# Redesigning a nanobody against a GyrI-like protein

The target was a GyrI-like domain-containing protein from Variovorax.

Target sequence: MTPHLERLDSFYISGLTEQTCIAAERDPASARVEQLWLRFFEEDAYERPQRTPDPRLFGVYTRRGAAGPGSFEVTAGVAVHEGTPLVQVEGGEYLVFSGRGPMPALVHALWQEADAYFERHPELRRRFRSDFEAYSGPEQVALHIGVERAPVAV

Starting nanobody, numbered sequentially along the chain: QVQLVESGGGLVQPGGSLRLSCAASGFTDRSFVMAWFRQAPGKEREGVSWLYLFRGSTTYVDSVKDRFTISRHNANNTVYLQMNMLKPEDTAIYYCAAKVLEGGPTDNPGKYYWGQGTQVTVSS

A model of the two together, with the target as the first chain:
Amino acid sequence: MTPHLERLDSFYISGLTEQTCIAAERDPASARVEQLWLRFFEEDAYERPQRTPDPRLFGVYTRRGAAGPGSFEVTAGVAVHEGTPLVQVEGGEYLVFSGRGPMPALVHALWQEADAYFERHPELRRRFRSDFEAYSGPEQVALHIGVERAPVAV
Amino acid sequence: QVQLVESGGGLVQPGGSLRLSCAASGFTDRSFVMAWFRQAPGKEREGVSWLYLFRGSTTYVDSVKDRFTISRHNANNTVYLQMNMLKPEDTAIYYCAAKVLEGGPTDNPGKYYWGQGTQVTVSS
Repeated sequence: MTPHLERLDSFYISGLTEQTCIAAERDPASARVEQLWLRFFEEDAYERPQRTPDPRLFGVYTRRGAAGPGSFEVTAGVAVHEGTPLVQVEGGEYLVFSGRGPMPALVHALWQEADAYFERHPELRRRFRSDFEAYSGPEQVALHIGVERAPVAV
Repeated sequence: QVQLVESGGGLVQPGGSLRLSCAASGFTDRSFVMAWFRQAPGKEREGVSWLYLFRGSTTYVDSVKDRFTISRHNANNTVYLQMNMLKPEDTAIYYCAAKVLEGGPTDNPGKYYWGQGTQVTVSS
């Protein structure tokens, strides 16, 4: 599937946050992302007083608080009104990879597709501030990868 | 309108199997948790199994682990509970339950929608 370019305003996500790294996520015994989502559901962490009308669930990936090489922060959360943020997703341009299919295989495949796409398109620059998964249904997710190539006017 | 309709209950001998079905309507693209609960006579309703649809994760109460399996058939929006090695203590009314994406202020947090229940009786 060919990704599409989207321009977004900034928004805020509130939820549960975990620090992890690429090496830990390779091993199911040390992987933290799936445990974060289990905790998110078990604690009803989607229930937020400041939620916006956006019904989606979000997995937000940042390098804030990174403890070393390959480290990143992941937040499982919902969109909330400005002024009560735990994590800001910056406004800007995003390449969006979306699909339908069974979870979690679908979201893993979209990350692989995105990686392959950027390898084939070295002219595209990732922003590396916030990347996120937006879940809109049991078989629907859109992976948003921040990019710096945002021609605004000619 | 969200509606959940259970079926597949009945009388079974100890050690037997049943498969419960839950047909869901009114929220096929908004469901994010599907669950089975049960209520035995004189007891409070308890959670049995959960399917967290957006991640595909499942969890089970310890008393049914390795005996019960929750699953979903995406094409017909039906959730199943396969119950194997049934015991008399599994006798209960089984309820299908769901949480849906609602968005907005949490004055009405993501509560469960409930089916009417289906009776499962395990006896000799």

Every structure and binding outcome described here was predicted by computation, and none was measured in an experiment.

## CDR1 and its partners

The first design changed binder Asp29 to Leu in CDR1 and Ser57 to Gln in CDR2. Asp29 had formed a salt bridge with target Arg100, while Ser57 had only grazed target Glu34 and Leu38. The predicted loss was large, and the starting nanobody remained the template for further substitutions. The variant could not be placed on the target with confidence. Removing the charge pair was a plausible cause, although Gln57 may have contributed.

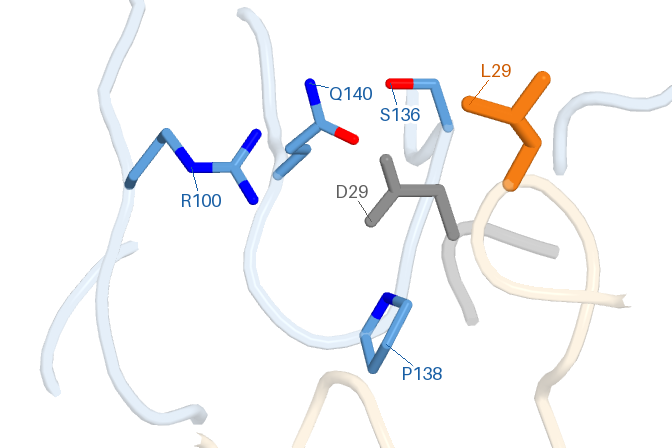
Asp29 to Leu, laid onto the earlier pose near target Arg100, with the old side chain gray, the new one orange and target residues blue. Throughout, dashed lines are the polar contacts of just the one model drawn; a bond that most other predictions lack is treated as absent in the text.

Next came Phe32 to Leu in CDR1 and Pro105 to Asp in CDR3. Phe32 had rested against target Phe41 and Leu57, and Pro105 had brushed target Pro49 and Arg51. The modelled interface improved, and this design became the template.

Leu32 now lay against target Tyr46, and Asp105 had no steady partner. Binder Thr59 gained contact with target Leu38. Meanwhile, binder Val33 left target Phe41, binder Lys99 stopped packing against target Tyr46, and binder Gly104 lost its backbone hydrogen bond to target Thr52. The smaller leucine may have let the loops settle differently, but neither substitution was tested alone.

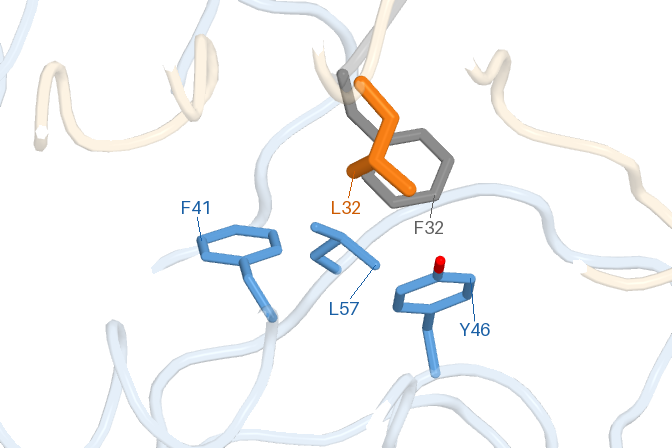
Phe32 to Leu, beside target Phe41, Tyr46 and Leu57.

## CDR2 along the target's helix and strand

Phe54 to Trp in CDR2 was paired with Gly110 to Ser in CDR3. Phe54 had covered target Leu57, Tyr135, Gly137 and Pro138, whereas Gly110 had made no lasting contact. The pair was predicted to be tolerated, with no clear gain, and was not kept. Trp54 reached the same residues plus target Ser136, and Ser110 made a backbone hydrogen bond with target Glu47. Binder Asn74 lost its hydrogen bond and packing with target Glu139, which may have offset those additions.

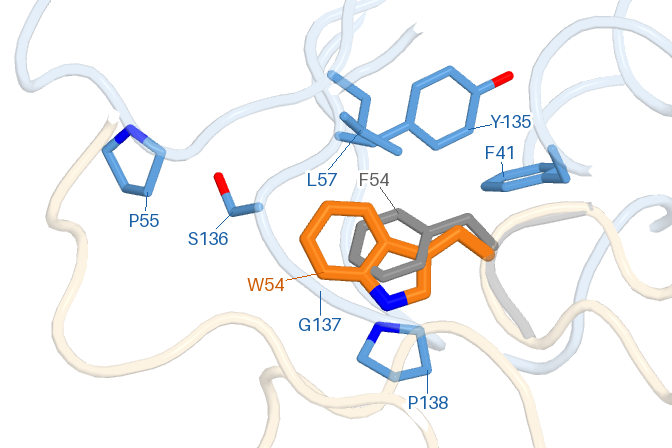
Phe54 to Trp, with target Leu57 and the stretch from Tyr135 to Pro138.

The following design combined Leu53 to Asn with Thr59 to Leu, both in CDR2. Leu53 had leaned on target Pro138, and Thr59 on target Leu38. A predicted loss followed, so the template stood. Asn53 still met Pro138, and Leu59 touched target Glu42 as well as Leu38. A polar amide may have been a poor match for the nonpolar proline ring, or leucine a poor neighbor for a carboxylate.

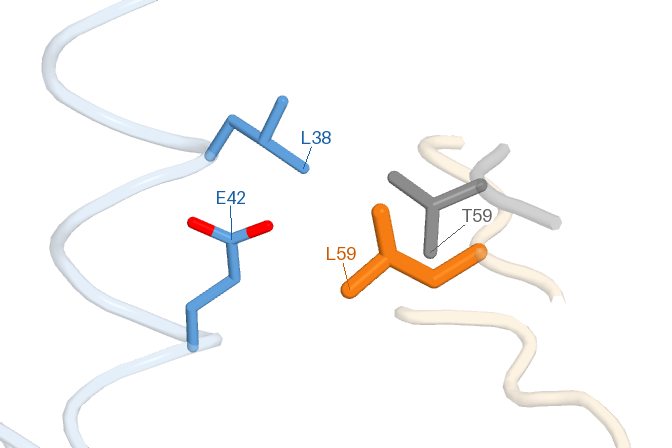
Thr59 to Leu, next to target Leu38 and Glu42.

Binder Arg55 to Tyr came with Leu101 to Asn in CDR3. Arg55 had formed salt bridges with target Glu34 and Glu133, lain against target Trp37 and Phe41, and hydrogen-bonded to target Tyr135. Leu101 had only skimmed target Pro55 and Leu57. The modelled interface deteriorated sharply, and both substitutions were dropped.

Tyr55 rested on target Glu34, Trp37 and Pro104. Asn101 hydrogen-bonded to target Arg51 and the backbone of Pro55, and binder Phe54 picked up target Phe41. These contacts probably could not replace the arginine, whose long side chain can lie along aromatic rings while delivering a positive charge to nearby acids. The share owed to Asn101 remained unknown.

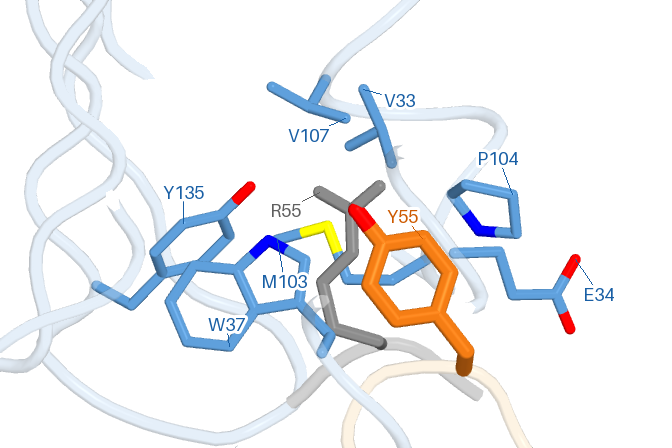
Arg55 to Tyr, among target Glu34, Trp37, Pro104 and Tyr135.

Tyr52 to Phe, made alone, removed the hydroxyl from a CDR2 ring that had sat against target Leu38 and Phe41. It was predicted to be damaging, and the template kept its tyrosine. Phe52 touched the same residues, so the contacts did not explain the loss. By inference the hydroxyl mattered, perhaps by supporting the shape of the loop.

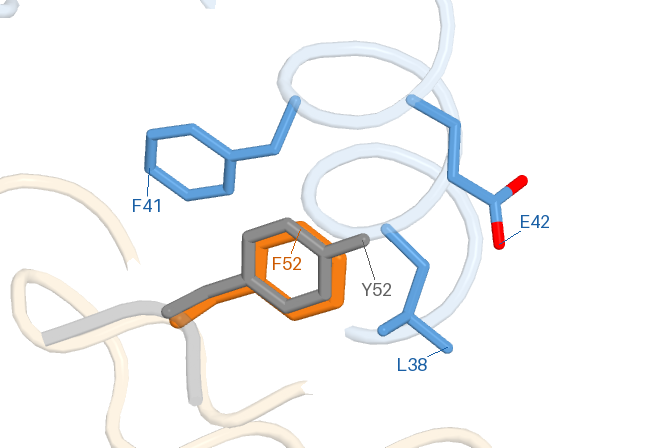
Tyr52 to Phe, with target Leu38, Phe41 and Glu42.

## The rim, in CDR3 and CDR1

Glu102 to Gln neutralized a CDR3 residue that had no steady contact with the target. The modelled interface was about as good as before, and the template was retained. Gln102 made a backbone hydrogen bond with target Arg51, but neither that bond nor the missing charge seemed to count for much.

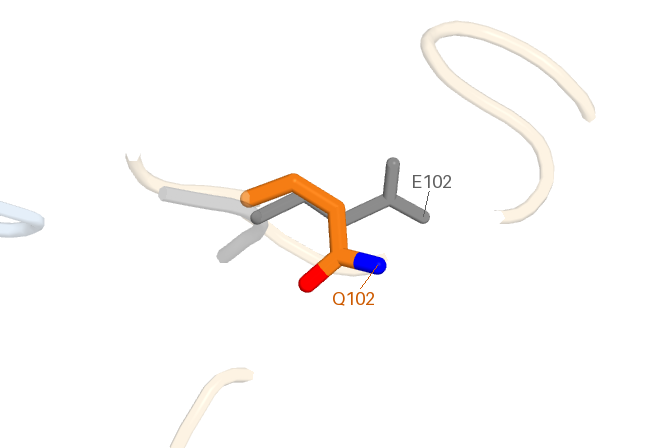
Glu102 to Gln, with no target residue near enough to be drawn.

Binder Gly110 to Ser then returned by itself, replacing a glycine that had no regular partner. There was no clear predicted gain or loss, and it was not adopted. The backbone hydrogen bond with target Glu47 reappeared. An exposed hydrogen bond often adds little, because it replaces bonds to water, and that may have applied here.

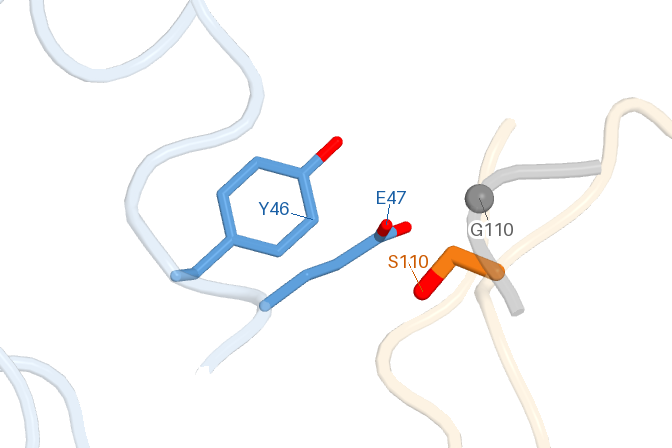
Gly110 to Ser, near target Tyr46 and Glu47.

In CDR1, Ser31 to Leu altered a residue that had lightly touched target Pro138. This brought a predicted gain, and Leu31 joined Leu32 and Asp105 in the template. The leucine still only brushed Pro138, and binder Asn74 lost its contacts with target Glu139. The contacts therefore offered no explanation, though an effect on the conformation of CDR1 was possible.

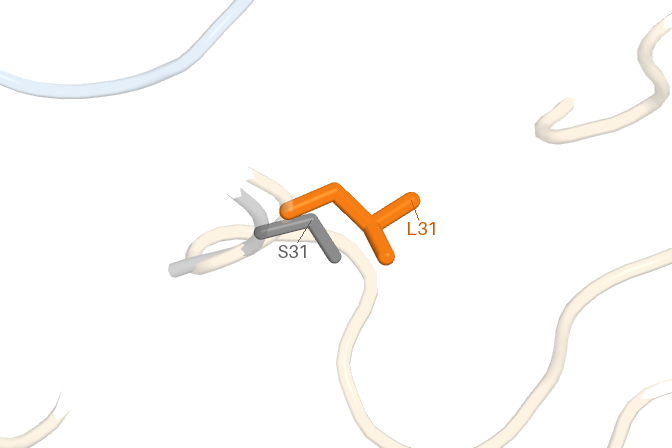
Ser31 to Leu, with no target residue within drawing distance.

## Around the target's Leu38 and Phe41

Binder Tyr52 to Ser was combined with Asp105 to Leu. Tyr52 had been seated on target Leu38 and Phe41, while Asp105 had lacked a stable contact. The pair was predicted to be severely damaging and was discarded. No reliable placement emerged, so there were no new contacts to read. Serine probably left the hydrophobic patch uncovered. That fitted the earlier sensitivity of position 52, although Leu105 could also have done harm.

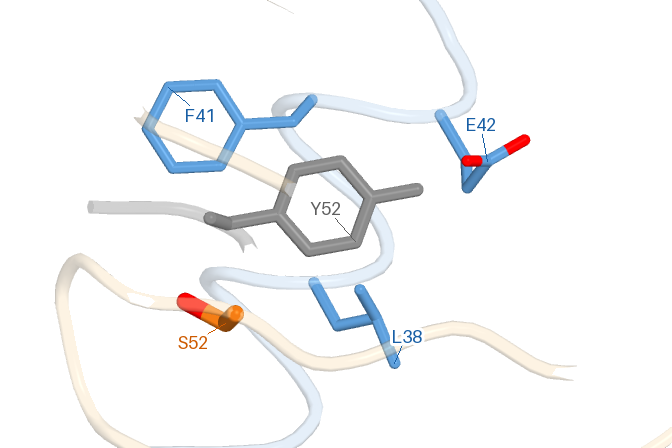
Tyr52 to Ser, shown with target Leu38, Phe41 and Glu42.

Another design joined Arg30 to Leu in CDR1 with Ser57 to Pro in CDR2. Arg30 had just reached target Pro138, and Ser57 in this template had hydrogen-bonded to target Glu34. The modelled interface deteriorated, leaving the template unchanged. Leu30 had no steady partner, and Pro57 lay against target Glu34 and Leu38. Binder Val33 and Leu101 gained packing with target Phe41 and Arg51, respectively. Proline cannot donate a hydrogen bond and restricts the backbone, either of which may have hurt, as might the removal of Arg30.

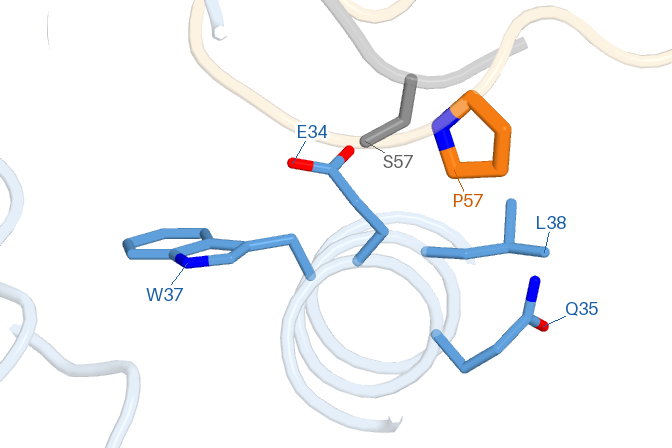
Ser57 to Pro, alongside target Glu34, Gln35, Trp37 and Leu38.

Leu32 to Lys in CDR1 was tried with Pro109 to Ile in CDR3. Leu32 had by now nestled against target Phe41 and Tyr46, and Pro109 against target Glu47. The outcome was a large predicted loss, and neither was carried forward. The binding position became uncertain. Burying a lysine charge among aromatic rings may have been costly, and replacing the proline may have loosened CDR3.

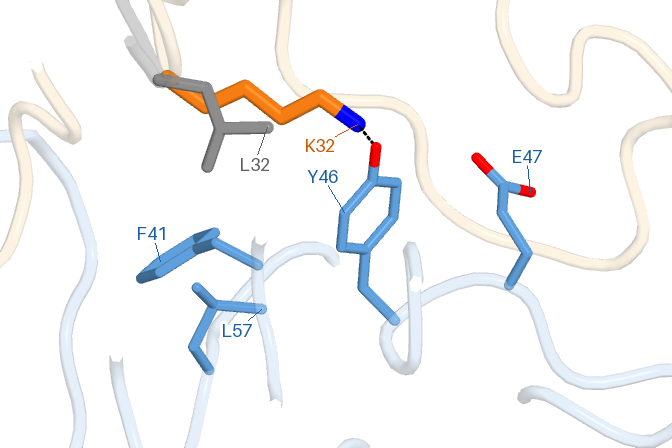
Leu32 to Lys, with target Phe41, Tyr46, Glu47 and Leu57.

## CDR3 and the target loop from Asp44 to Pro55

Leu101 to Ile and Asp107 to Pro both fell in CDR3. Leu101 had made glancing contact with target Tyr46, Arg51 and Pro55, and Asp107 had made none that lasted. The substitutions were predicted to be tolerated but did not displace the template. Ile101 settled against target Pro55, and Pro107 against target Pro49. These small nonpolar contacts were perhaps too exposed to add much.

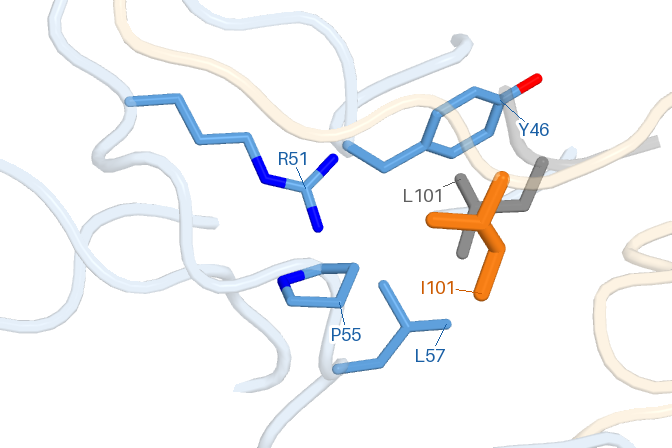
Leu101 to Ile, near target Tyr46, Arg51, Pro55 and Leu57.

Val33 to Thr in CDR1 was then combined with Gly110 to Ser. Val33 had no persistent target contact in this template, and Gly110 had grazed target Glu47. Together they were predicted to be advantageous, and both entered the template.

Thr33 also lacked a steady partner. Ser110 now hydrogen-bonded to target Asp44 and Glu47, in addition to its backbone bond with Glu47, while binder Ser57 lost its bond to target Glu34. A hydroxyl is a good donor to carboxylates, yet Ser110 alone had been neutral in an earlier template. Thr33, or the Leu31 acquired since, may have helped position it, so the gain could not be assigned to either substitution.

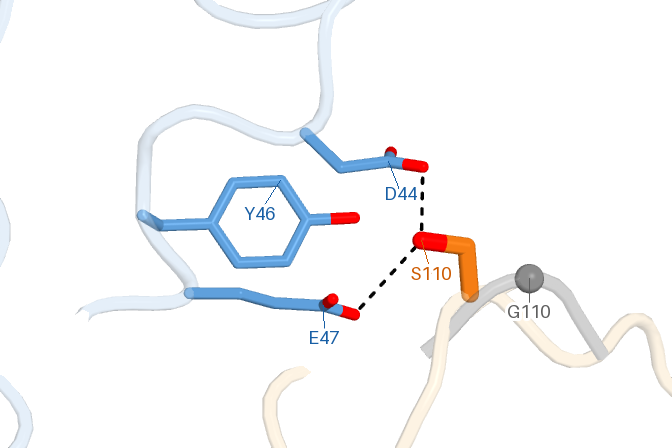
Gly110 to Ser, beside target Asp44, Tyr46 and Glu47.

## The target's Tyr135 strand and Arg51

Binder Phe54 to Trp was revisited together with Lys111 to Tyr in CDR3. Phe54 had spread over target Leu57 and Tyr135 through Pro138, whereas Lys111 had no regular target contact. This design gave a predicted loss and was set aside. Trp54 kept the same partners, Tyr111 found none, and binder Arg55 lost its salt bridge to target Glu133. The larger ring may have disturbed its neighbor, or Tyr111 may have altered CDR3 indirectly.

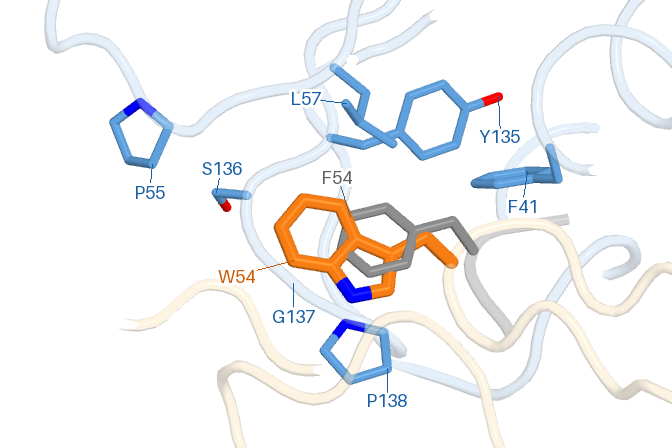
Phe54 to Trp, with target Phe41, Leu57, Tyr135 and Pro138.

Binder Phe54 to Trp was also paired with Glu102 to Gln. Phe54 had occupied that same patch, and Glu102 had again been without a partner. The modelled interface came out roughly level, and the template stayed. Trp54 matched the contacts of phenylalanine, Gln102 made no steady ones, and the bridge from binder Arg55 to target Glu133 vanished again. Losing that bridge thus seemed insufficient to explain the previous design, which cast suspicion on Tyr111.

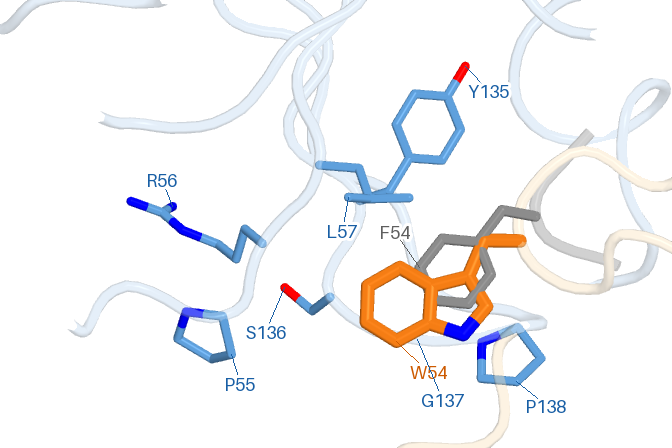
Phe54 to Trp, with target Pro55 through Leu57 and Tyr135 through Pro138.

Leu101 to Glu put an acid at a CDR3 position that had rested on target Pro55. The substitution was predicted to be damaging and was not kept. Glu101 formed a salt bridge with target Arg51, but no longer packed against Pro55, and binder Leu32 lost contact with target Phe41. The new charge pair apparently did not repay the lost nonpolar packing.

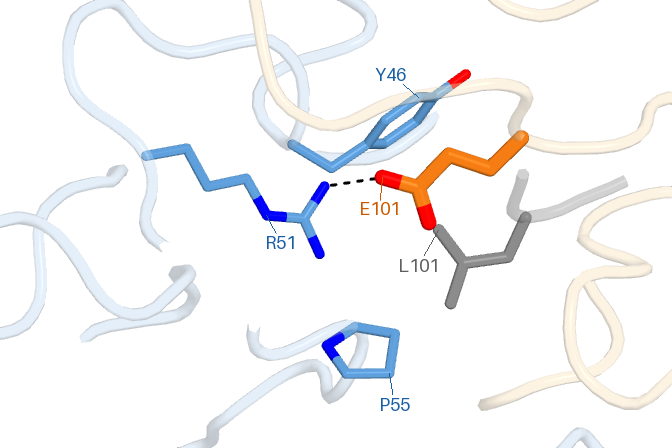
Leu101 to Glu, near target Tyr46, Arg51 and Pro55.

## The whole interface

The best design carried Ser31 to Leu, Phe32 to Leu, Val33 to Thr, Pro105 to Asp and Gly110 to Ser. Its predicted gain over the starting nanobody was large, and its interface was modelled with moderate confidence.

Final sequence: QVQLVESGGGLVQPGGSLRLSCAASGFTDRLLTMAWFRQAPGKEREGVSWLYLFRGSTTYVDSVKDRFTISRHNANNTVYLQMNMLKPEDTAIYYCAAKVLEGGDTDNPSKYYWGQGTQVTVSS

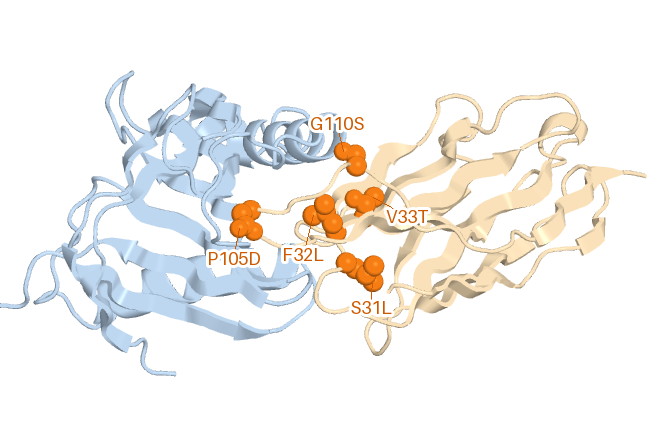
The final complex, with the target pale blue, the binder pale orange and the side chains that differ from the start as orange spheres.

The predictions favored keeping the original CDR2 core. That meant binder Tyr52, with its hydroxyl, over target Leu38 and Phe41, a nonpolar Leu53 on target Pro138, and an aromatic ring at binder position 54, where tryptophan showed no advantage over phenylalanine. Binder Arg55 supplied a positive charge to target Glu34 and Glu133 while lying against the neighboring aromatic rings. Binder Lys99 and framework Arg72 paired with target Asp44 and Glu139, respectively, although neither was varied.

Around that core, the favored binder had Leu32 against target Phe41 and Tyr46, an aliphatic residue at 101 against target Pro55, and a small hydrogen-bond donor at 110 facing target Asp44 and Glu47. Binder Leu31 helped without an evident new contact, while Thr33 and Asp105 arrived only in pairs.

The predictions argued against replacing binder Tyr52 or placing an acid at 101. Less directly, because the evidence came from paired substitutions, they discouraged removing binder Arg55, Asp29, Pro109 or Lys111, or introducing lysine at 32, asparagine at 53 or proline at 57. Added contacts at the rim often brought no predicted gain, and the designs that fared best left the central aromatic and charged side chains in place.